Scientist: The target is a CSN8/PSMD8/EIF3K domain-containing protein from Pentapetalae, possibly just one domain of it, with this sequence: MDFGRLTEALASKSYDKIADICDDLMLQAAAEGIAYKDEWPYAIHFLGYFYVDDINSARFLWKSIPSTIKENRPELVAIWKIGQKLWVRDHRGVYEAIHELDWCQEVQGLLAAFSGKSL

The starting design is a 93-residue minibinder: SDEKRKIAKEIKEILKEYREDVLKLLKKGDNDEEEKKELIDKYDRKLVRFFDDDLIQFLIFRFLKKIIKSDKEEKDKLADQFYIVLVRKIESN

A model of the two together, with the target as the first chain:
Amino acid sequence: MDFGRLTEALASKSYDKIADICDDLMLQAAAEGIAYKDEWPYAIHFLGYFYVDDINSARFLWKSIPSTIKENRPELVAIWKIGQKLWVRDHRGVYEAIHELDWCQEVQGLLAAFSGKSL
Amino acid sequence: SDEKRKIAKEIKEILKEYREDVLKLLKKGDNDEEEKKELIDKYDRKLVRFFDDDLIQFLIFRFLKKIIKSDKEEKDKLADQFYIVLVRKIESN
Repeated sequence: MDFGRLTEALASKSYDKIADICDDLMLQAAAEGIAYKDEWPYAIHFLGYFYVDDINSARFLWKSIPSTIKENRPELVAIWKIGQKLWVRDHRGVYEAIHELDWCQEVQGLLAAFSGKSL
Repeated sequence: SDEKRKIAKEIKEILKEYREDVLKLLKKGDNDEEEKKELIDKYDRKLVRFFDDDLIQFLIFRFLKKIIKSDKEEKDKLADQFYIVLVRKIESN
């Protein structure tokens, strides 16, 4: 799976395009019959939706993820907690959820941009 | 197998109808987001009934939203790609 478009968008801080790029890549992988679920950048995909305030799409994405992946990736559960707080408009809860975990560098950049935009 | 073929044909017709209704909606000019949401919800219900897979249902939702934003050439390409995805899911069961 070629994530070059996504990597370029993150490097250029084109955060408003992240959700659409991820959607395009997922549809392309499905059309080509490529197995991708174990390698998918779920945290970035969720934050892309948060950045454009599309929490409803984030809820559908969460539902689509196998429970075995959710159980084995605590960072994914933490990202979804942020989404749950956004859904109920709990801004303090969003702030607290962001600070519960140490995020990898790419996620930190997008989280910071999301927080500055929404808070 | 005959049942799978009938479902695939129905899906192809639903995707065609959606593209036609999108074009009609966009020709009206300045459309609010609620009209787009209602059209998406209508066709989402028509398609998701054939599938018991949450990933496929997610992809249906995102496809329907993507088509509205795409230019005409991209709409046709996306519809062809998505038909393949849905038919593969039907045939794998």

Where do they meet?

Colleague: On a mostly helical surface of the target. It offers a hydrophobic patch around M26, L27, Y49, F60 and L61, an acidic stretch at D20, D23, D24 and the loop residue D54, and a small-residue edge at A30 and A31. The binder's helix 3 supplies most contacts, and its helix 4 covers that edge. All structures and outcomes here are computed, so better and worse refer to predicted scores rather than measured affinities.

Scientist: Each variant is compared with the best design so far, the template. What does the substitution D54F do in the binder's helix 3?

Colleague: Predicted affinity decreases. The binder's D54 packs against the target's K63 and forms a salt bridge with it. Phenylalanine cannot pair with that charge, a plausible cause, although the variant has no reliable pose to inspect. The template stays.

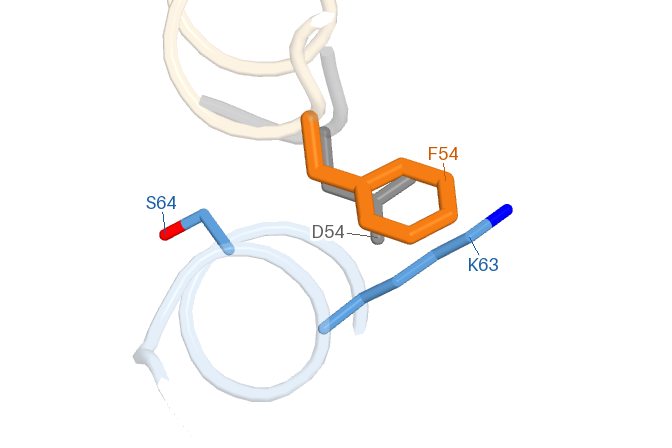
D54F beside the target's K63 and S64, with the old side chain gray, the new one orange and target residues blue. Each close-up shows one of several predicted models, with close polar atoms joined by dashes; the text goes by what most predictions agree on, which may be fewer bonds.

Scientist: What about L55M in helix 3 with R88Y in helix 4?

Colleague: That variant is inferior by the score and is dropped. L55 touches the target's S64, while methionine also reaches M26, K37, Y42 and I65. Tyrosine rests on the target's A31 without arginine's hydrogen bond to its backbone. The binder's D53 gains a salt bridge to K37, but its D54 loses K63. Broader contact evidently need not help, and neither substitution can be blamed alone.

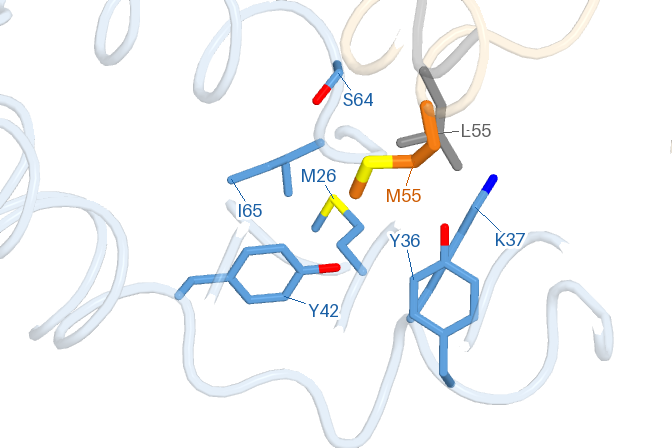
L55M with the target's M26, Y36, K37, Y42, S64 and I65.

Scientist: And V85A with R88H, both in helix 4?

Colleague: The modelled interface deteriorates, so neither is kept. V85 packs on the target's A30 and A31, next to R88's backbone hydrogen bond. Shortening both side chains may loosen the hold on this edge, but the placement is too uncertain to confirm that.

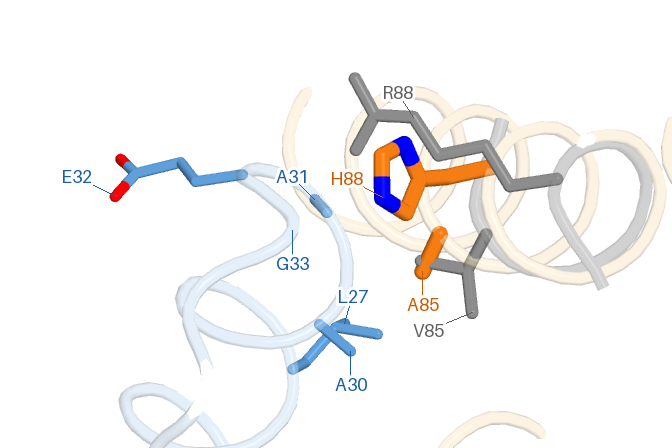
R88H and V85A near the target's L27, A30, A31 and G33.

Scientist: How do K66E and K69L fare in helix 3?

Colleague: Predicted affinity decreases sharply, and the template is unchanged. K66 forms a salt bridge with the target's D24, and K69 with D20. The variant has no dependable pose, but reversing one charge and removing the other probably trades attraction for repulsion along the acidic stretch.

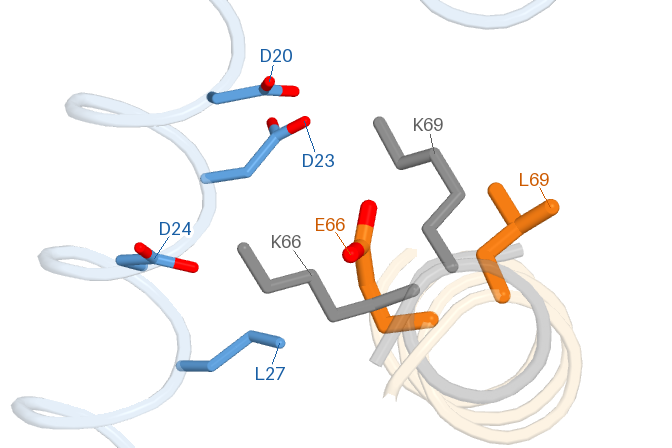
K66E and K69L opposite the target's D20, D23, D24 and L27.

Scientist: What happens with R88F alone?

Colleague: It is inferior by the score and is set aside. The ring packs on the target's G33 instead of hydrogen bonding to the A31 backbone. Elsewhere, the binder's L55 picks up the target's Y36 and V85 picks up L27, while the binder's D54 loses its salt bridge to K63. An aromatic ring here may shift the binder unfavorably, as the tyrosine variant loses that bridge too.

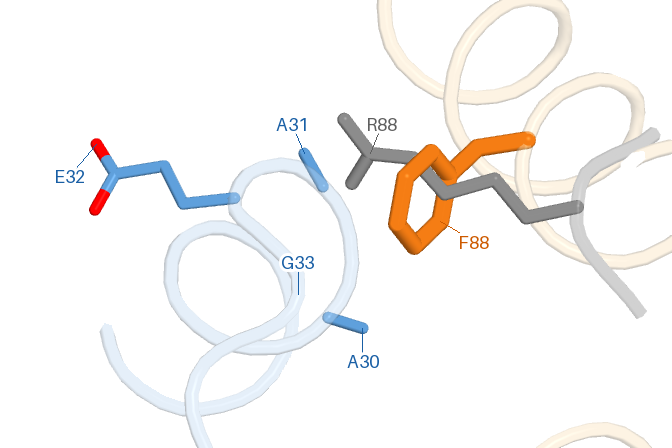
R88F beside the target's A30, A31, E32 and G33.

Scientist: Take L55N with R62P, both in helix 3.

Colleague: The modelled interface deteriorates, and both are discarded. L55 contacts the target's S64. R62 packs on the target's D23, Y49 and S57, forms salt bridges with D23 and D54, and hydrogen bonds to S57. No trustworthy pose emerges. Proline lacks the backbone hydrogen that a helix needs and may distort helix 3, though the asparagine could also contribute.

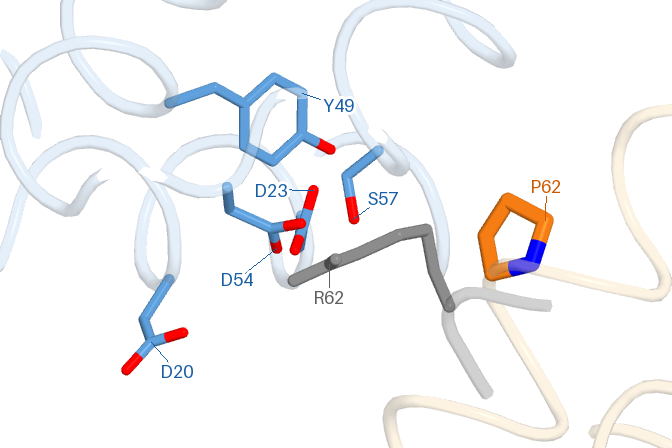
R62P near the target's D23, Y49, D54 and S57.

Scientist: What comes of V85N with R88G?

Colleague: A large decrease in predicted affinity, so we keep the template. Asparagine puts a polar group where valine meets the target's A30 and A31, and glycine removes the side chain that bonds to A31 while tending to destabilize helices. Either could matter, and the model cannot place this variant with confidence.

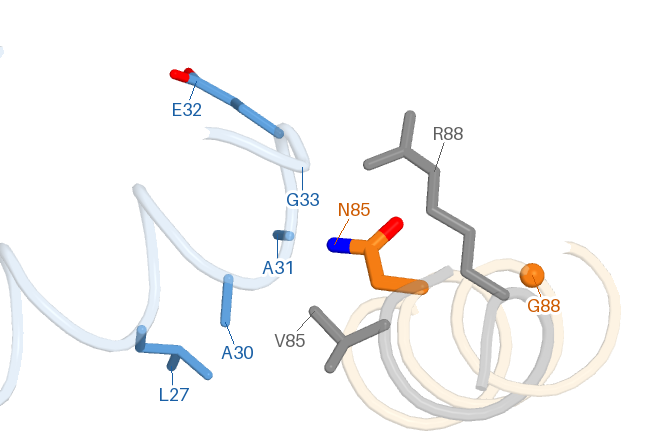
V85N and R88G near the target's L27, A30, A31 and G33.

Scientist: And R88L?

Colleague: Predicted affinity is essentially unchanged, and arginine stays. Leucine only grazes the target's A30 and A31 and cannot make arginine's hydrogen bond. That bond therefore seems dispensable, and its loss alone is unlikely to explain the phenylalanine result.

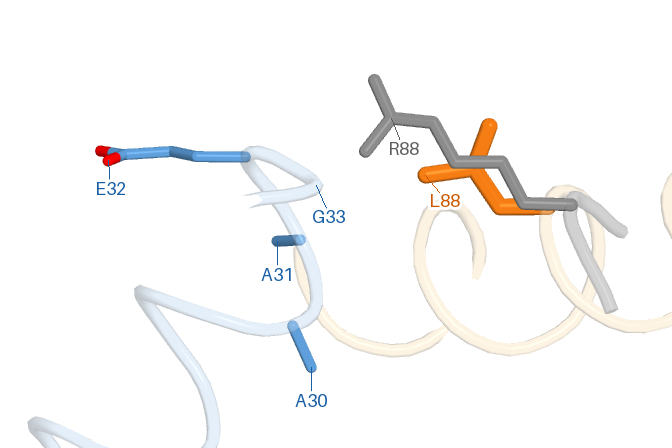
R88L beside the target's A30, A31, E32 and G33.

Scientist: What about Q57Y with F61L in helix 3?

Colleague: The pair is far inferior by the score and is not retained. Q57 has no consistent target contact, whereas F61 packs on the target's S57 and F60. Leucine may cover that surface poorly, or the new tyrosine may get in the way. Without a credible pose or separate substitutions, we cannot tell.

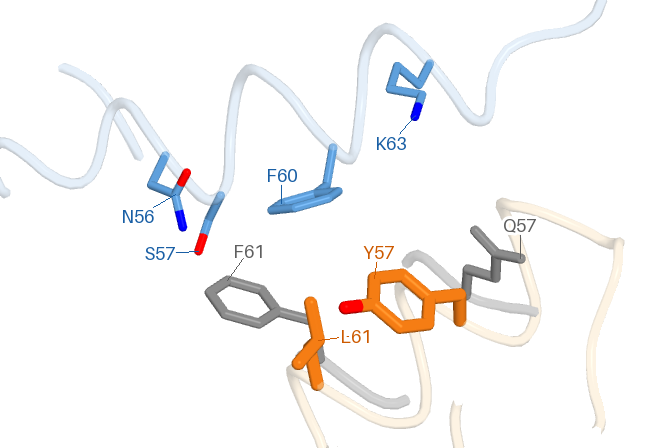
F61L and Q57Y with the target's N56, S57, F60 and K63.

Scientist: How does F61Y do with K65M, one turn along the helix?

Colleague: The modelled interface improves, and this becomes the template. Tyrosine preserves the packing on the target's S57 and F60 and adds a hydrogen bond to N56. Methionine gives up lysine's salt bridge with the target's D54 and only brushes that residue. A ring with a polar tip plausibly suits this spot, but the gain belongs to the pair.

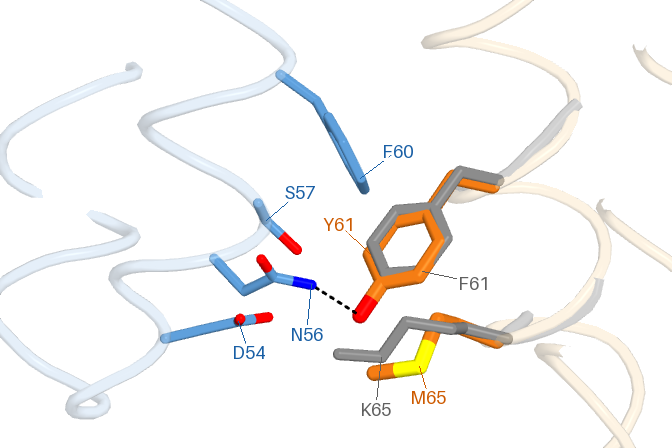
F61Y and K65M with the target's D54, N56, S57 and F60.

Scientist: On that template, what does R62V do?

Colleague: Predicted affinity increases greatly, and valine is carried forward. Arginine has salt bridges to the target's D23 and D54 and hydrogen bonds to Y49 and S57. Valine gives these up and simply packs on D23 and L27, while the binder's Q81 loses contact with A31. The contacts alone do not explain so large a gain. Perhaps a compact hydrophobic group fits beside L27 without the cost of burying and immobilizing a long, charged chain. Unlike proline, it also leaves the backbone's hydrogen bonding intact.

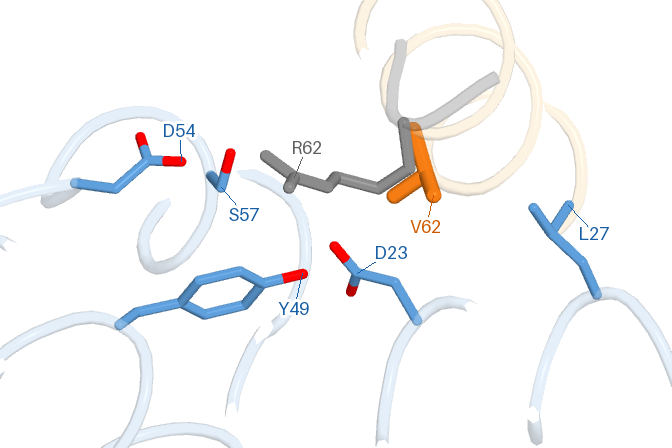
R62V with the target's D23, L27, Y49, D54 and S57.

Scientist: What about D54N with Y61F?

Colleague: The modelled interface deteriorates badly, so the template keeps D54 and Y61. Asparagine removes the charge that pairs with the target's K63, and phenylalanine removes the hydroxyl that bonds to N56. The pose is unreliable. Since the starting design manages with F61 and D54F also does poorly, I suspect the lost charge, but this variant does not isolate it.

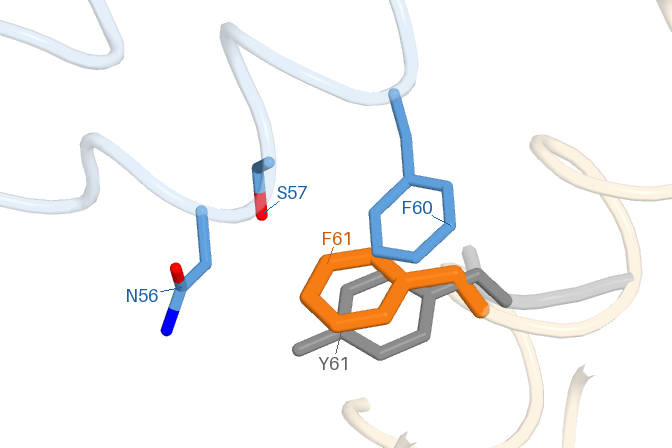
Y61F beside the target's N56, S57 and F60.

Scientist: And D2K, in helix 1?

Colleague: The score is about level, and the substitution is not adopted. Neither residue makes steady contact with the target, so a charge reversal this far away appears to matter little.

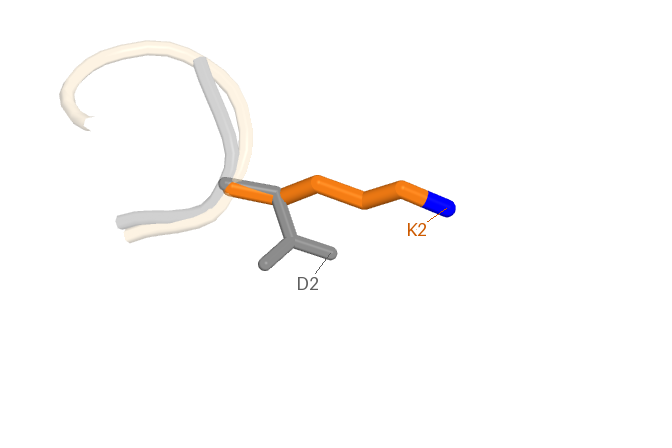
D2K, with no target residue close enough to be drawn.

Scientist: What does K66E do by itself?

Colleague: Predicted affinity decreases steeply, and lysine stays. In this template, K66 forms salt bridges with the target's D20 and D24 and packs on D23 and D24. Glutamate would face like charges, which probably explains why no convincing pose is found. Here the reversal is damaging without K69L, whose own effect remains unknown.

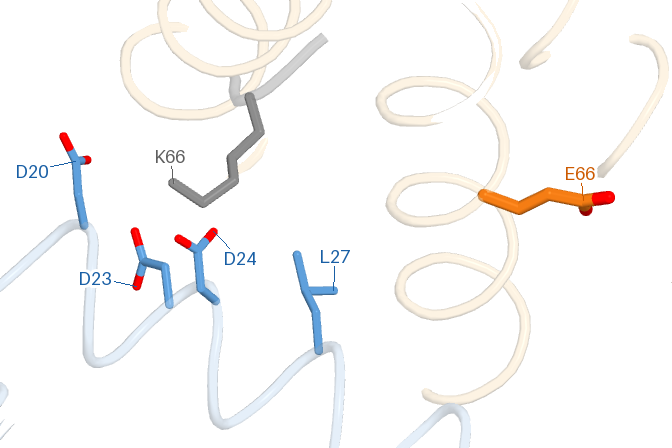
K66E laid onto the earlier design's pose, opposite the target's D20, D23, D24 and L27.

Scientist: How about F58H in helix 3?

Colleague: It is inferior by the score, so F58 remains. Phenylalanine nestles among the target's M26, Y49, F60, L61 and S64. Histidine keeps F60 and L61 and hydrogen bonds to Y49, but loses the other packing. The binder's D54 also gains contact with S64, and Y61 with N56. These additions apparently cannot make up for a smaller, more polar ring in the hydrophobic patch.

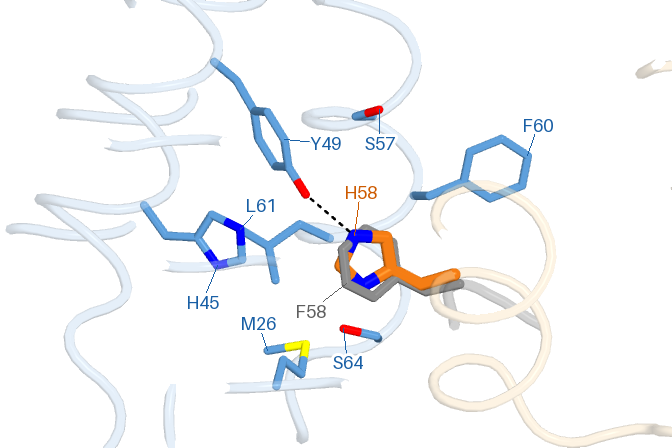
F58H among the target's M26, H45, Y49, F60, L61 and S64.

Scientist: And L55H with M65K?

Colleague: Predicted affinity increases, making this the new template. Where leucine touches the target's S64, histidine packs on M26, Y36 and K37 and hydrogen bonds to Y36. Where methionine skims the target's D54, the restored lysine forms salt bridges with D23 and D54 and a hydrogen bond to S57, partners once held by R62. The binder's K66 gains packing on L27 but loses its bridge to D20, and L59 loses contact with L27. Both substitutions look chemically well matched, so neither gets sole credit.

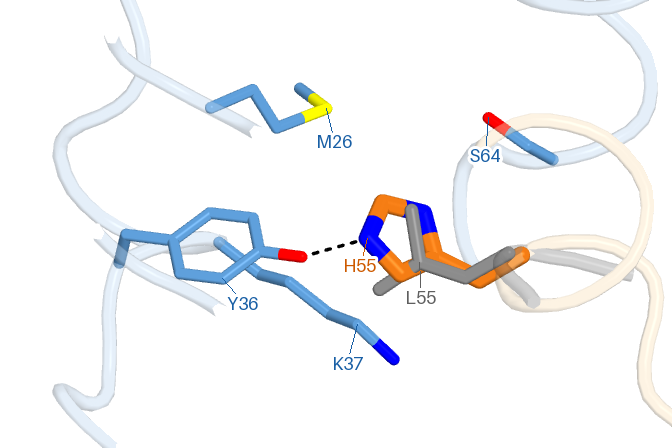
L55H with the target's M26, Y36, K37 and S64.

Scientist: Which design is best overall?

Colleague: That one, which is far superior to the start by the score and has a confidently modelled interface. Its net substitutions are L55H, F61Y and R62V, giving this sequence: SDEKRKIAKEIKEILKEYREDVLKLLKKGDNDEEEKKELIDKYDRKLVRFFDDDHIQFLIYVFLKKIIKSDKEEKDKLADQFYIVLVRKIESN

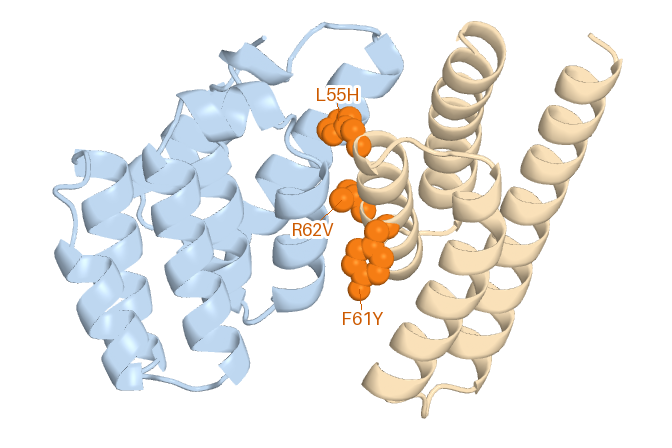
The final complex, with the target pale blue, the binder pale orange and side chains that differ from the start as orange spheres.

Scientist: So what does this target want from a binder?

Colleague: The predictions favor a hydrophobic center on helix 3. F58 fills the patch around the target's M26, Y49, F60 and L61, L59 adds packing on M26, and a compact valine at 62 sits against D23 and L27. An aromatic residue at 61 covers the target's S57 and F60, although tyrosine's hydrogen bond to N56 is absent from the final model. Histidine at 55, supported only as part of a pair, reaches the target's Y36.

Around that center they favor complementary charges: the binder's D54 facing K63, and lysines at 65, 66 and 69 facing the target's D20, D23, D24 and D54. On helix 4, F82 and V85 provide nonpolar cover for the target's L27, A30 and A31, while 88 accepts arginine or leucine.

They argue against glutamate at 66, histidine at 58, phenylalanine at 88 and replacing the acid at 54. On the weaker evidence of paired substitutions, they also disfavor proline or glycine in the contacting helices and a smaller or polar side chain at 85.